# Side-chain requirements for a minibinder to an Alteromonas DUF4411 protein

The target is a DUF4411 family protein from Alteromonas, and the sequence used may represent only one domain of it.

Target sequence: MDANTFIEAKELYYPFDIVPEYWDWLVYQGSLQNLKVPVEIYTEINGANQDKKYHDELAKWARTVDVKSNLVLDEELDYGLVNTVITQGYVASPTEADLLKMGRDPFLIAYALTDPQNITVVTTEASKPTKKGANRHVPDVCKHFGVQCCNTFSLVRSLGFSTNWKKSV

The site includes a largely hydrophobic stretch from Leu12 to Val19, bordered by Glu21, and a loop from Ala126 to Lys131, with Lys143 nearby. It also takes in Asn151, a helix bearing Phe153, Val156 and Arg157, and a loop from Phe161 to Thr163. The binder is an 84-residue minibinder that meets this surface with two helices and their connecting loop.

Starting binder sequence: SRRKRRLLREIANNFRKEMEDHEFFLEDQDKWAEEFKDKRTPAQLAKFEEAKEHVRRQMEEYEEEYREMVQEVLDDPELDDDDD

Each candidate introduces one or more swaps into the running best and is compared with it. All structures and binding effects described here are predicted by computation, and none is measured in the laboratory.

## 1. F25A

The swap F25A, in the binder's first helix, is predicted to be beneficial. Phe25 lies against the target's Tyr13, Tyr14 and Phe153, whereas alanine reaches only Phe153. The lost contacts do not explain the gain, although a bulky ring may crowd this aromatic cluster. The candidate becomes the running best.

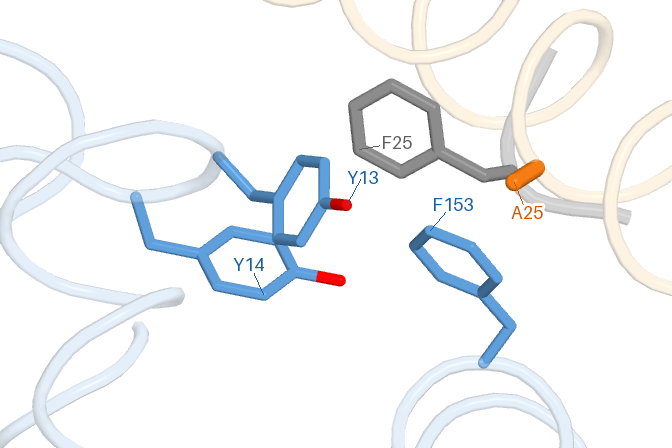
F25A beside target Tyr13, Tyr14 and Phe153, with the old side chain in gray, the new one in orange and target residues in blue. Only one of the repeated predictions is pictured each time, with dashes for its possible hydrogen bonds; some don't hold up in repeat predictions, and the text doesn't count them.

## 2. F36L and E65Y

With F36L in the first helix and E65Y in the second, the modelled interface improves. Leu36 keeps the phenylalanine's contact with target Thr163. Tyr65 exchanges a salt bridge to target Lys128 for packing against it, plausibly along the lysine's hydrocarbon chain. Binder Tyr62 also gains a hydrogen bond to the backbone of target Ser127, and binder Ala51 meets target Tyr13. Neither swap can be credited alone, and both are carried forward.

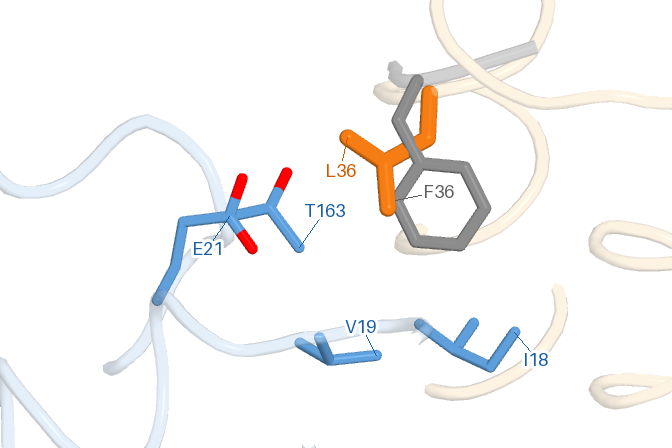
F36L with target Ile18, Val19, Glu21 and Thr163.

## 3. W32M

W32M, in the first helix, is predicted to be neutral. Like the tryptophan, methionine touches the target's Tyr14 and Thr163, but it gives up Phe161 and Ser162 and reaches Val19. Binder Phe24 meanwhile gains contact with target Phe153 and Val156, which may offset the loss. The running best retains Trp32.

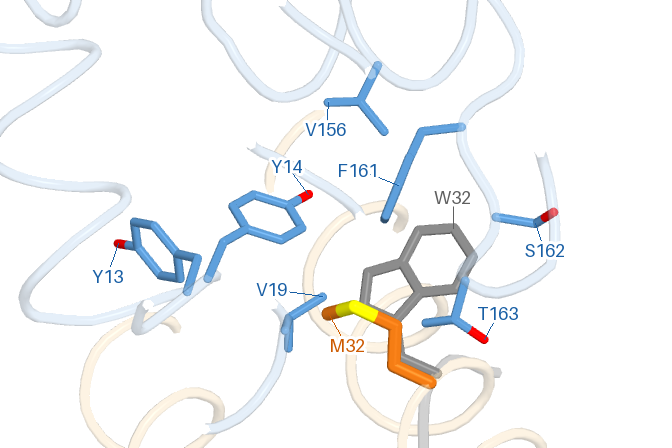
W32M among target Tyr14, Val19, Phe161, Ser162 and Thr163.

## 4. F24I and E72H

Combining F24I and E72H leaves predicted binding about the same. In the first helix, Ile24 rests on target Arg157 as phenylalanine does. In the second, His72 only grazes target Thr130, against which the glutamate packs. Target Pro129 loses contact with binder Ile11 but gains it with binder Tyr65. These shifts appear to be minor or to cancel, and neither swap is kept.

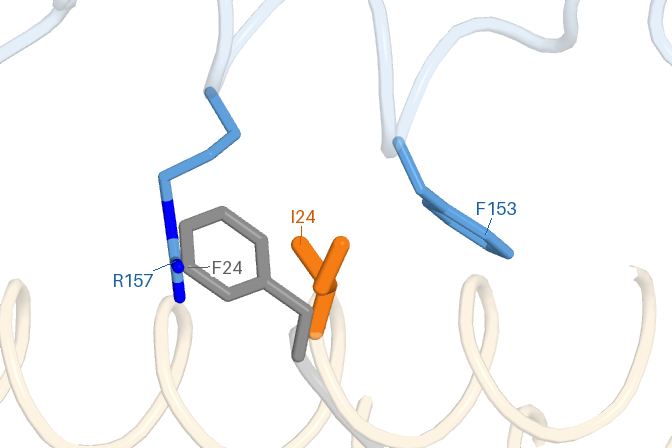
F24I next to target Phe153 and Arg157.

## 5. R40G and F48L

The candidate carrying R40G and F48L is a far poorer predicted binder. Arg40, in the connecting loop, forms a salt bridge with target Glu21 and a hydrogen bond to the backbone of target Ile18; glycine makes no lasting contact. Phe48, in the second helix, covers the target's Ile18 and Val19, while leucine only brushes Ile18. Polar and hydrophobic contacts with the same stretch thus disappear together, and their shares of the loss cannot be separated. Both swaps are discarded.

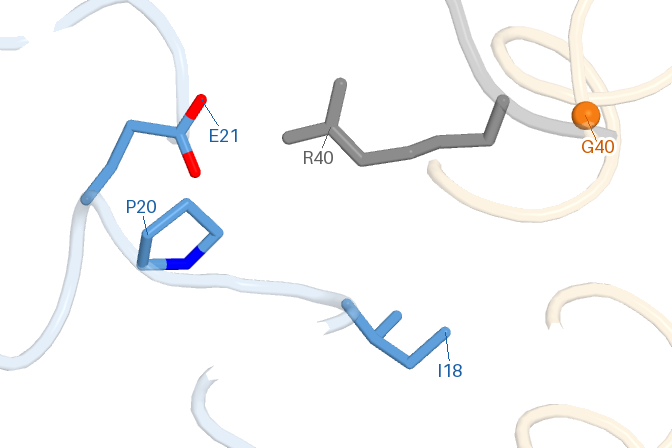
R40G near target Ile18, Pro20 and Glu21.

## 6. K17N, D21F and D28E

After K17N, D21F and D28E, all in the first helix, the modelled interface deteriorates. Neither lysine nor asparagine at binder position 17 holds a steady target contact. Phe21 lies against the target's Asn151 and Ser154 but cannot make the aspartate's hydrogen bond to Asn151. The longer Glu28 reaches target Phe153 and Val156, while binder Gln58 loses its hydrogen bond to target Tyr13. The lost polar contacts may outweigh the new packing, though no single swap can be blamed. The running best is unchanged.

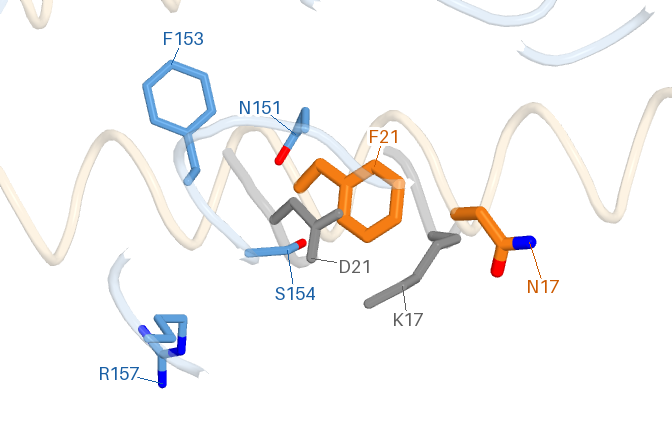
D21F and K17N with target Asn151, Phe153, Ser154 and Arg157.

## 7. D21I, R40L and M69Q

Together, D21I, R40L and M69Q are predicted to be deleterious. Ile21 touches the target's Phe153 and Ser154 but forfeits the hydrogen bond to Asn151. Leu40 has neither the charge to pair with target Glu21 nor a side-chain donor for the Ile18 backbone. In the second helix, Met69 spans the target's Lys128, Pro129 and Thr130, whereas the more polar glutamine keeps only Thr130. Any of these losses could contribute, and the candidate is set aside.

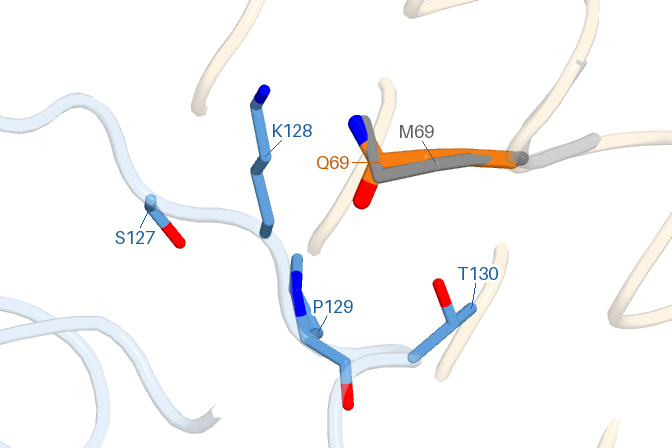
M69Q against the target loop from Ser127 to Thr130.

## 8. F48Y

With F48Y alone, the design is predicted to bind far worse. Tyrosine still lies on the target's Ile18 and Val19, but binder Ala51 loses target Tyr13, and binder Met69 loses target Pro129 and Thr130. One interpretation is that the added hydroxyl fits poorly in a hydrophobic contact and displaces the second helix, although the contacts do not establish this. Phe48 stays.

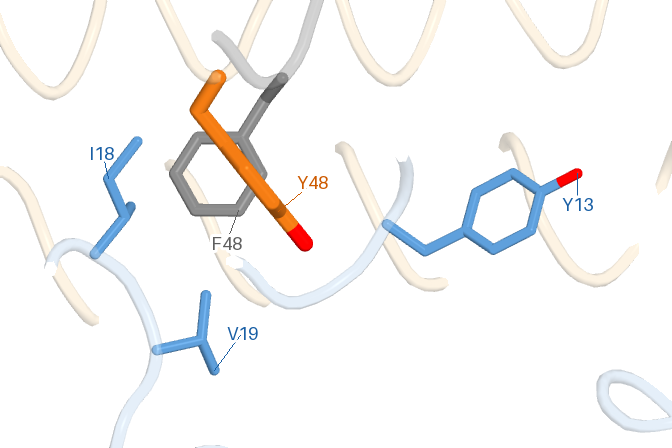
F48Y beside target Tyr13, Ile18 and Val19.

## 9. E10A

For E10A, in the first helix, the predicted effect is negative. Glu10 packs against target Lys143 and forms a salt bridge with it, while also lying near the like-charged target Asp140. Alanine removes attraction and repulsion alike, so the result suggests that the interaction with the lysine matters more. The glutamate is retained.

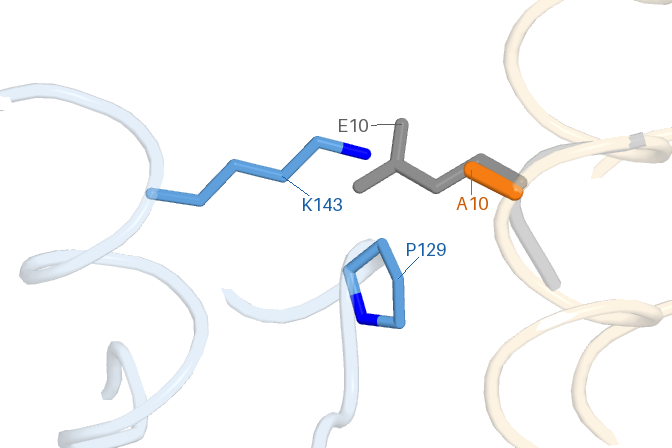
E10A near target Pro129 and Lys143.

## 10. L7F, R40H and M69Q

Introducing L7F, R40H and M69Q gives a poorer predicted binder. In the first helix, Phe7 packs against target Pro129, which leucine scarcely reaches. His40 preserves the hydrogen bond to the target's Ile18 backbone, but this shorter, mostly uncharged side chain makes no salt bridge with Glu21. Gln69 merely skims the target loop from Ser127 to Thr130. The new aromatic contact seems insufficient to offset these losses, and none of the swaps is kept.

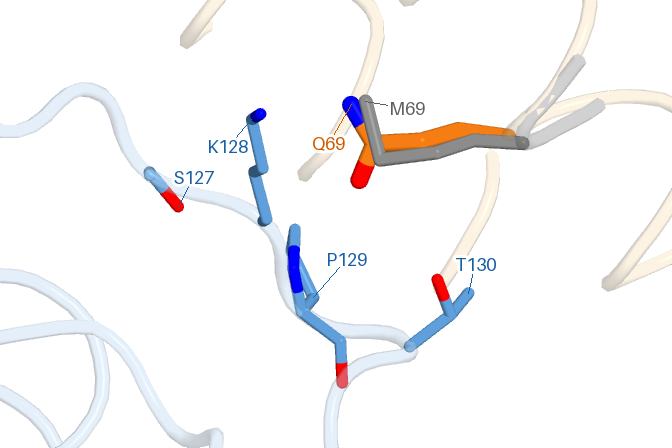
M69Q alongside target Ser127, Lys128, Pro129 and Thr130.

## 11. K17Q

The single swap K17Q is predicted to be deleterious. Neither side chain engages the target steadily, and the changes elsewhere are modest: binder Trp32 trades target Ser162 for Val156, and binder Met69 loses target Pro129. The contacts offer no clear explanation. An indirect effect on helix stability or charge balance is possible, and would also fit the candidate containing K17N. The binder keeps Lys17.

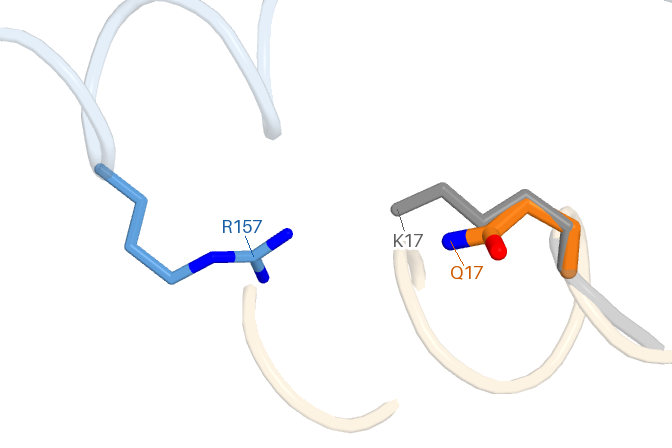
K17Q with target Arg157.

## 12. K39M, R40E and F48I

When K39M, R40E and F48I are combined, the modelled interface deteriorates sharply. No reliable bound arrangement emerges, so the new contacts cannot be described. In the connecting loop, Met39 removes a positive charge near target Lys167, but Glu40 introduces a negative one where arginine pairs with target Glu21. Ile48 takes away the ring covering target Ile18 and Val19. Repulsion and poorer packing are plausible causes, and the running best stands.

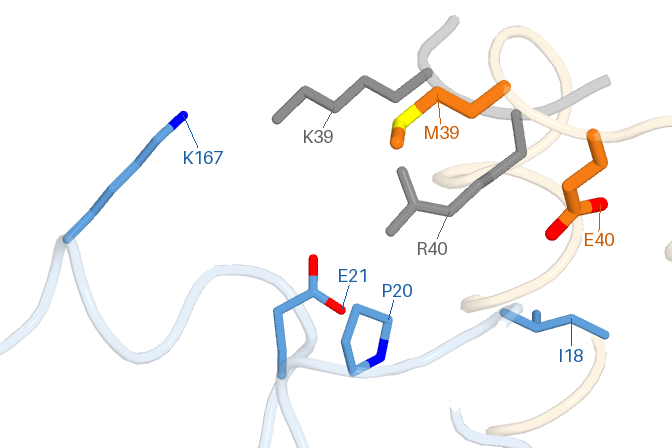
R40E and K39M with target Ile18, Pro20, Glu21 and Lys167.

## 13. H22L

The predicted effect of H22L, in the first helix, is neutral. Histidine and leucine both rest on target Phe153, and binder Trp32 gains a hydrogen bond to target Tyr14 without evident benefit. Position 22 appears to supply packing that either side chain can provide. The swap is not carried forward.

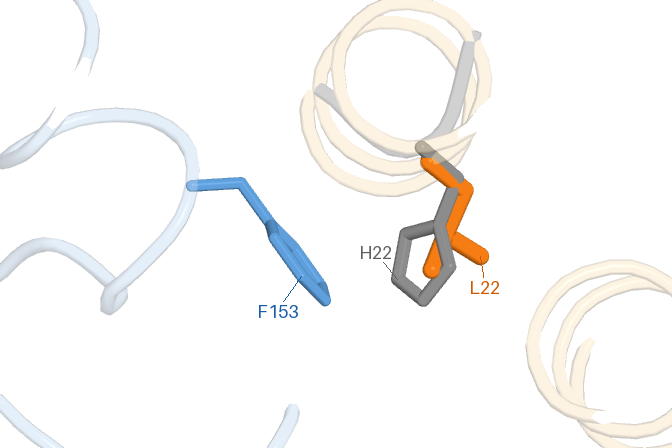
H22L against target Phe153.

## 14. F24W, Q29L and W32M

With F24W, Q29L and W32M, all in the first helix, the design is predicted to bind better. Phe24 touches only target Arg157, whereas the broader tryptophan also covers Phe153 and Val156. Leu29 sets a hydrophobic side chain against target Tyr13, which glutamine hardly meets. Met32 keeps target Tyr14 and Thr163 but releases Phe161 and Ser162. Since W32M alone is neutral, the gain probably involves one or both of the other swaps. This candidate becomes the running best.

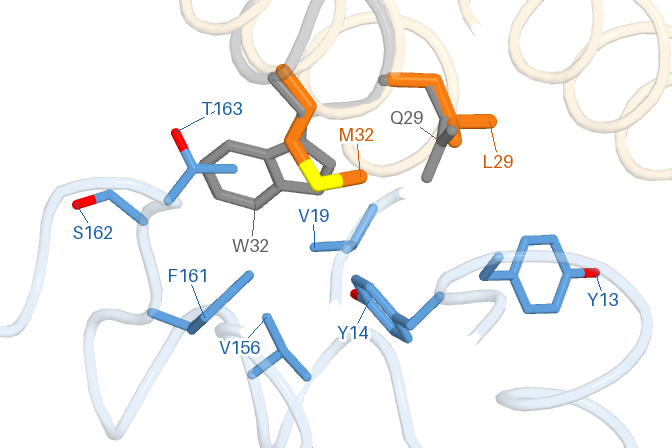
W32M and Q29L with target Tyr13, Tyr14, Val19, Phe161 and Thr163.

## 15. W24Y

W24Y yields a poorer predicted binder. Tyrosine maintains contact with target Arg157 but loses Phe153 and Val156, and a new contact between binder Met32 and target Val19 does not make up the difference. This isolated swap suggests that the larger indole ring is valuable because it spans that face of the target helix. Trp24 is retained.

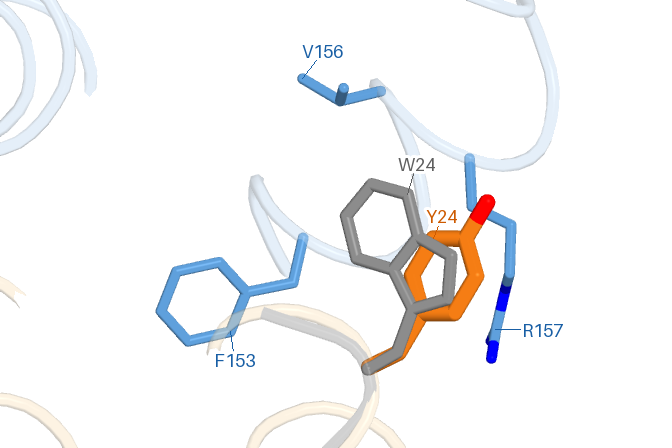
W24Y beside target Phe153, Val156 and Arg157.

## 16. H54V

H54V, in the second helix, is predicted to be neutral. Valine packs against target Leu12 as histidine does, suggesting that the imidazole is not essential. Binder Leu29 and Ala51 both lose contact with target Tyr13, at no clear cost. The running best keeps His54.

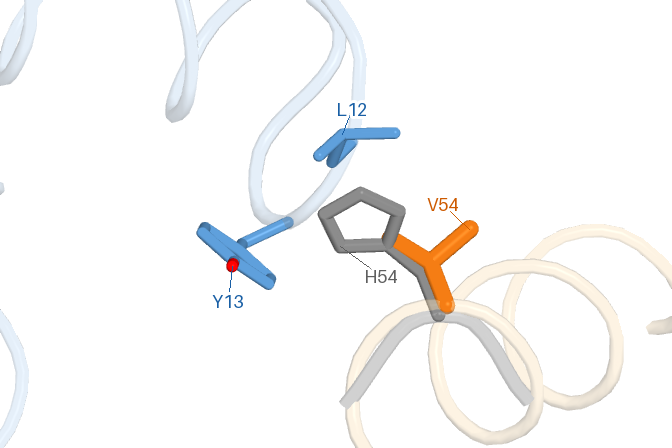
H54V near target Leu12 and Tyr13.

## 17. W24F and E35A

For W24F with E35A, the predicted effect is negative. Phe24, like tyrosine, holds target Arg157 without reaching Phe153 or Val156. Near the end of the first helix, Glu35 forms hydrogen bonds to the side chain and backbone of target Thr163, which alanine cannot replace. The result agrees with a preference for Trp24, but the glutamate's own contribution remains unresolved. Neither swap is adopted.

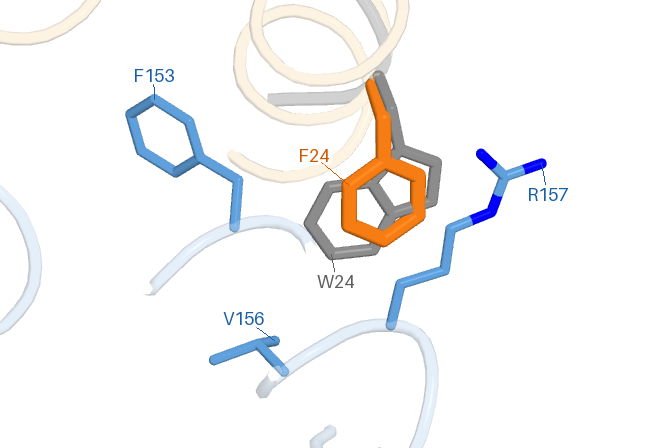
W24F with target Phe153, Val156 and Arg157.

## The resulting design

The best design overall is candidate 14, which carries F24W, F25A, Q29L, W32M, F36L and E65Y. It is a far better predicted binder than the starting design, and its interface is modelled with confidence.

Final binder sequence: SRRKRRLLREIANNFRKEMEDHEWALEDLDKMAEELKDKRTPAQLAKFEEAKEHVRRQMEEYEEYYREMVQEVLDDPELDDDDD

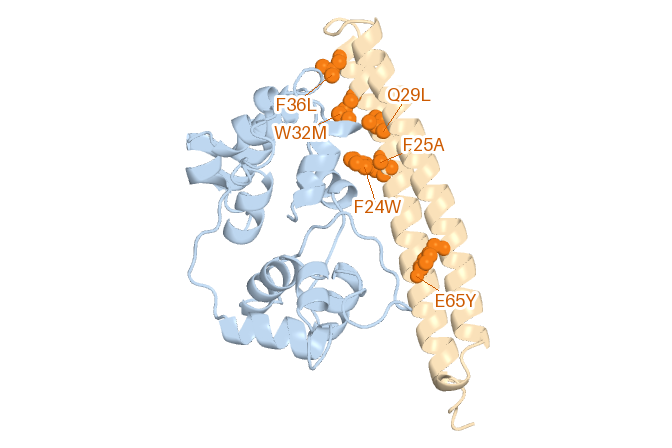
The final complex, with the target in pale blue, the binder in pale orange and side chains that differ from the start as orange spheres.

## What the predictions favor

In the binder's first helix, the predictions favor tryptophan at position 24, across the target's Phe153, Val156 and Arg157, and the small alanine at position 25. Against the target's Ile18 and Val19, they favor phenylalanine at binder position 48, where even an added hydroxyl is very costly. Single swaps also support the binder's Glu10, facing target Lys143, and its Lys17, whose role is unexplained.

Evidence from combined swaps is less direct. It favors binder Arg40 for target Glu21 and the Ile18 backbone, since every candidate replacing it is predicted to bind worse. It also supports polar partners for target Asn151 and Thr163 (binder Asp21 and Glu35), and packing along the target loop from Lys128 to Thr130 (binder Tyr65 and Met69). Binder Leu29 and Leu36 accompany predicted gains, while positions 22, 32 and 54 tolerate the hydrophobic alternatives tried.

The predictions argue against a smaller ring at binder position 24, phenylalanine at 25, the substitutions tried at 48, and trading the polar contacts at 21 and 40 for nonpolar bulk.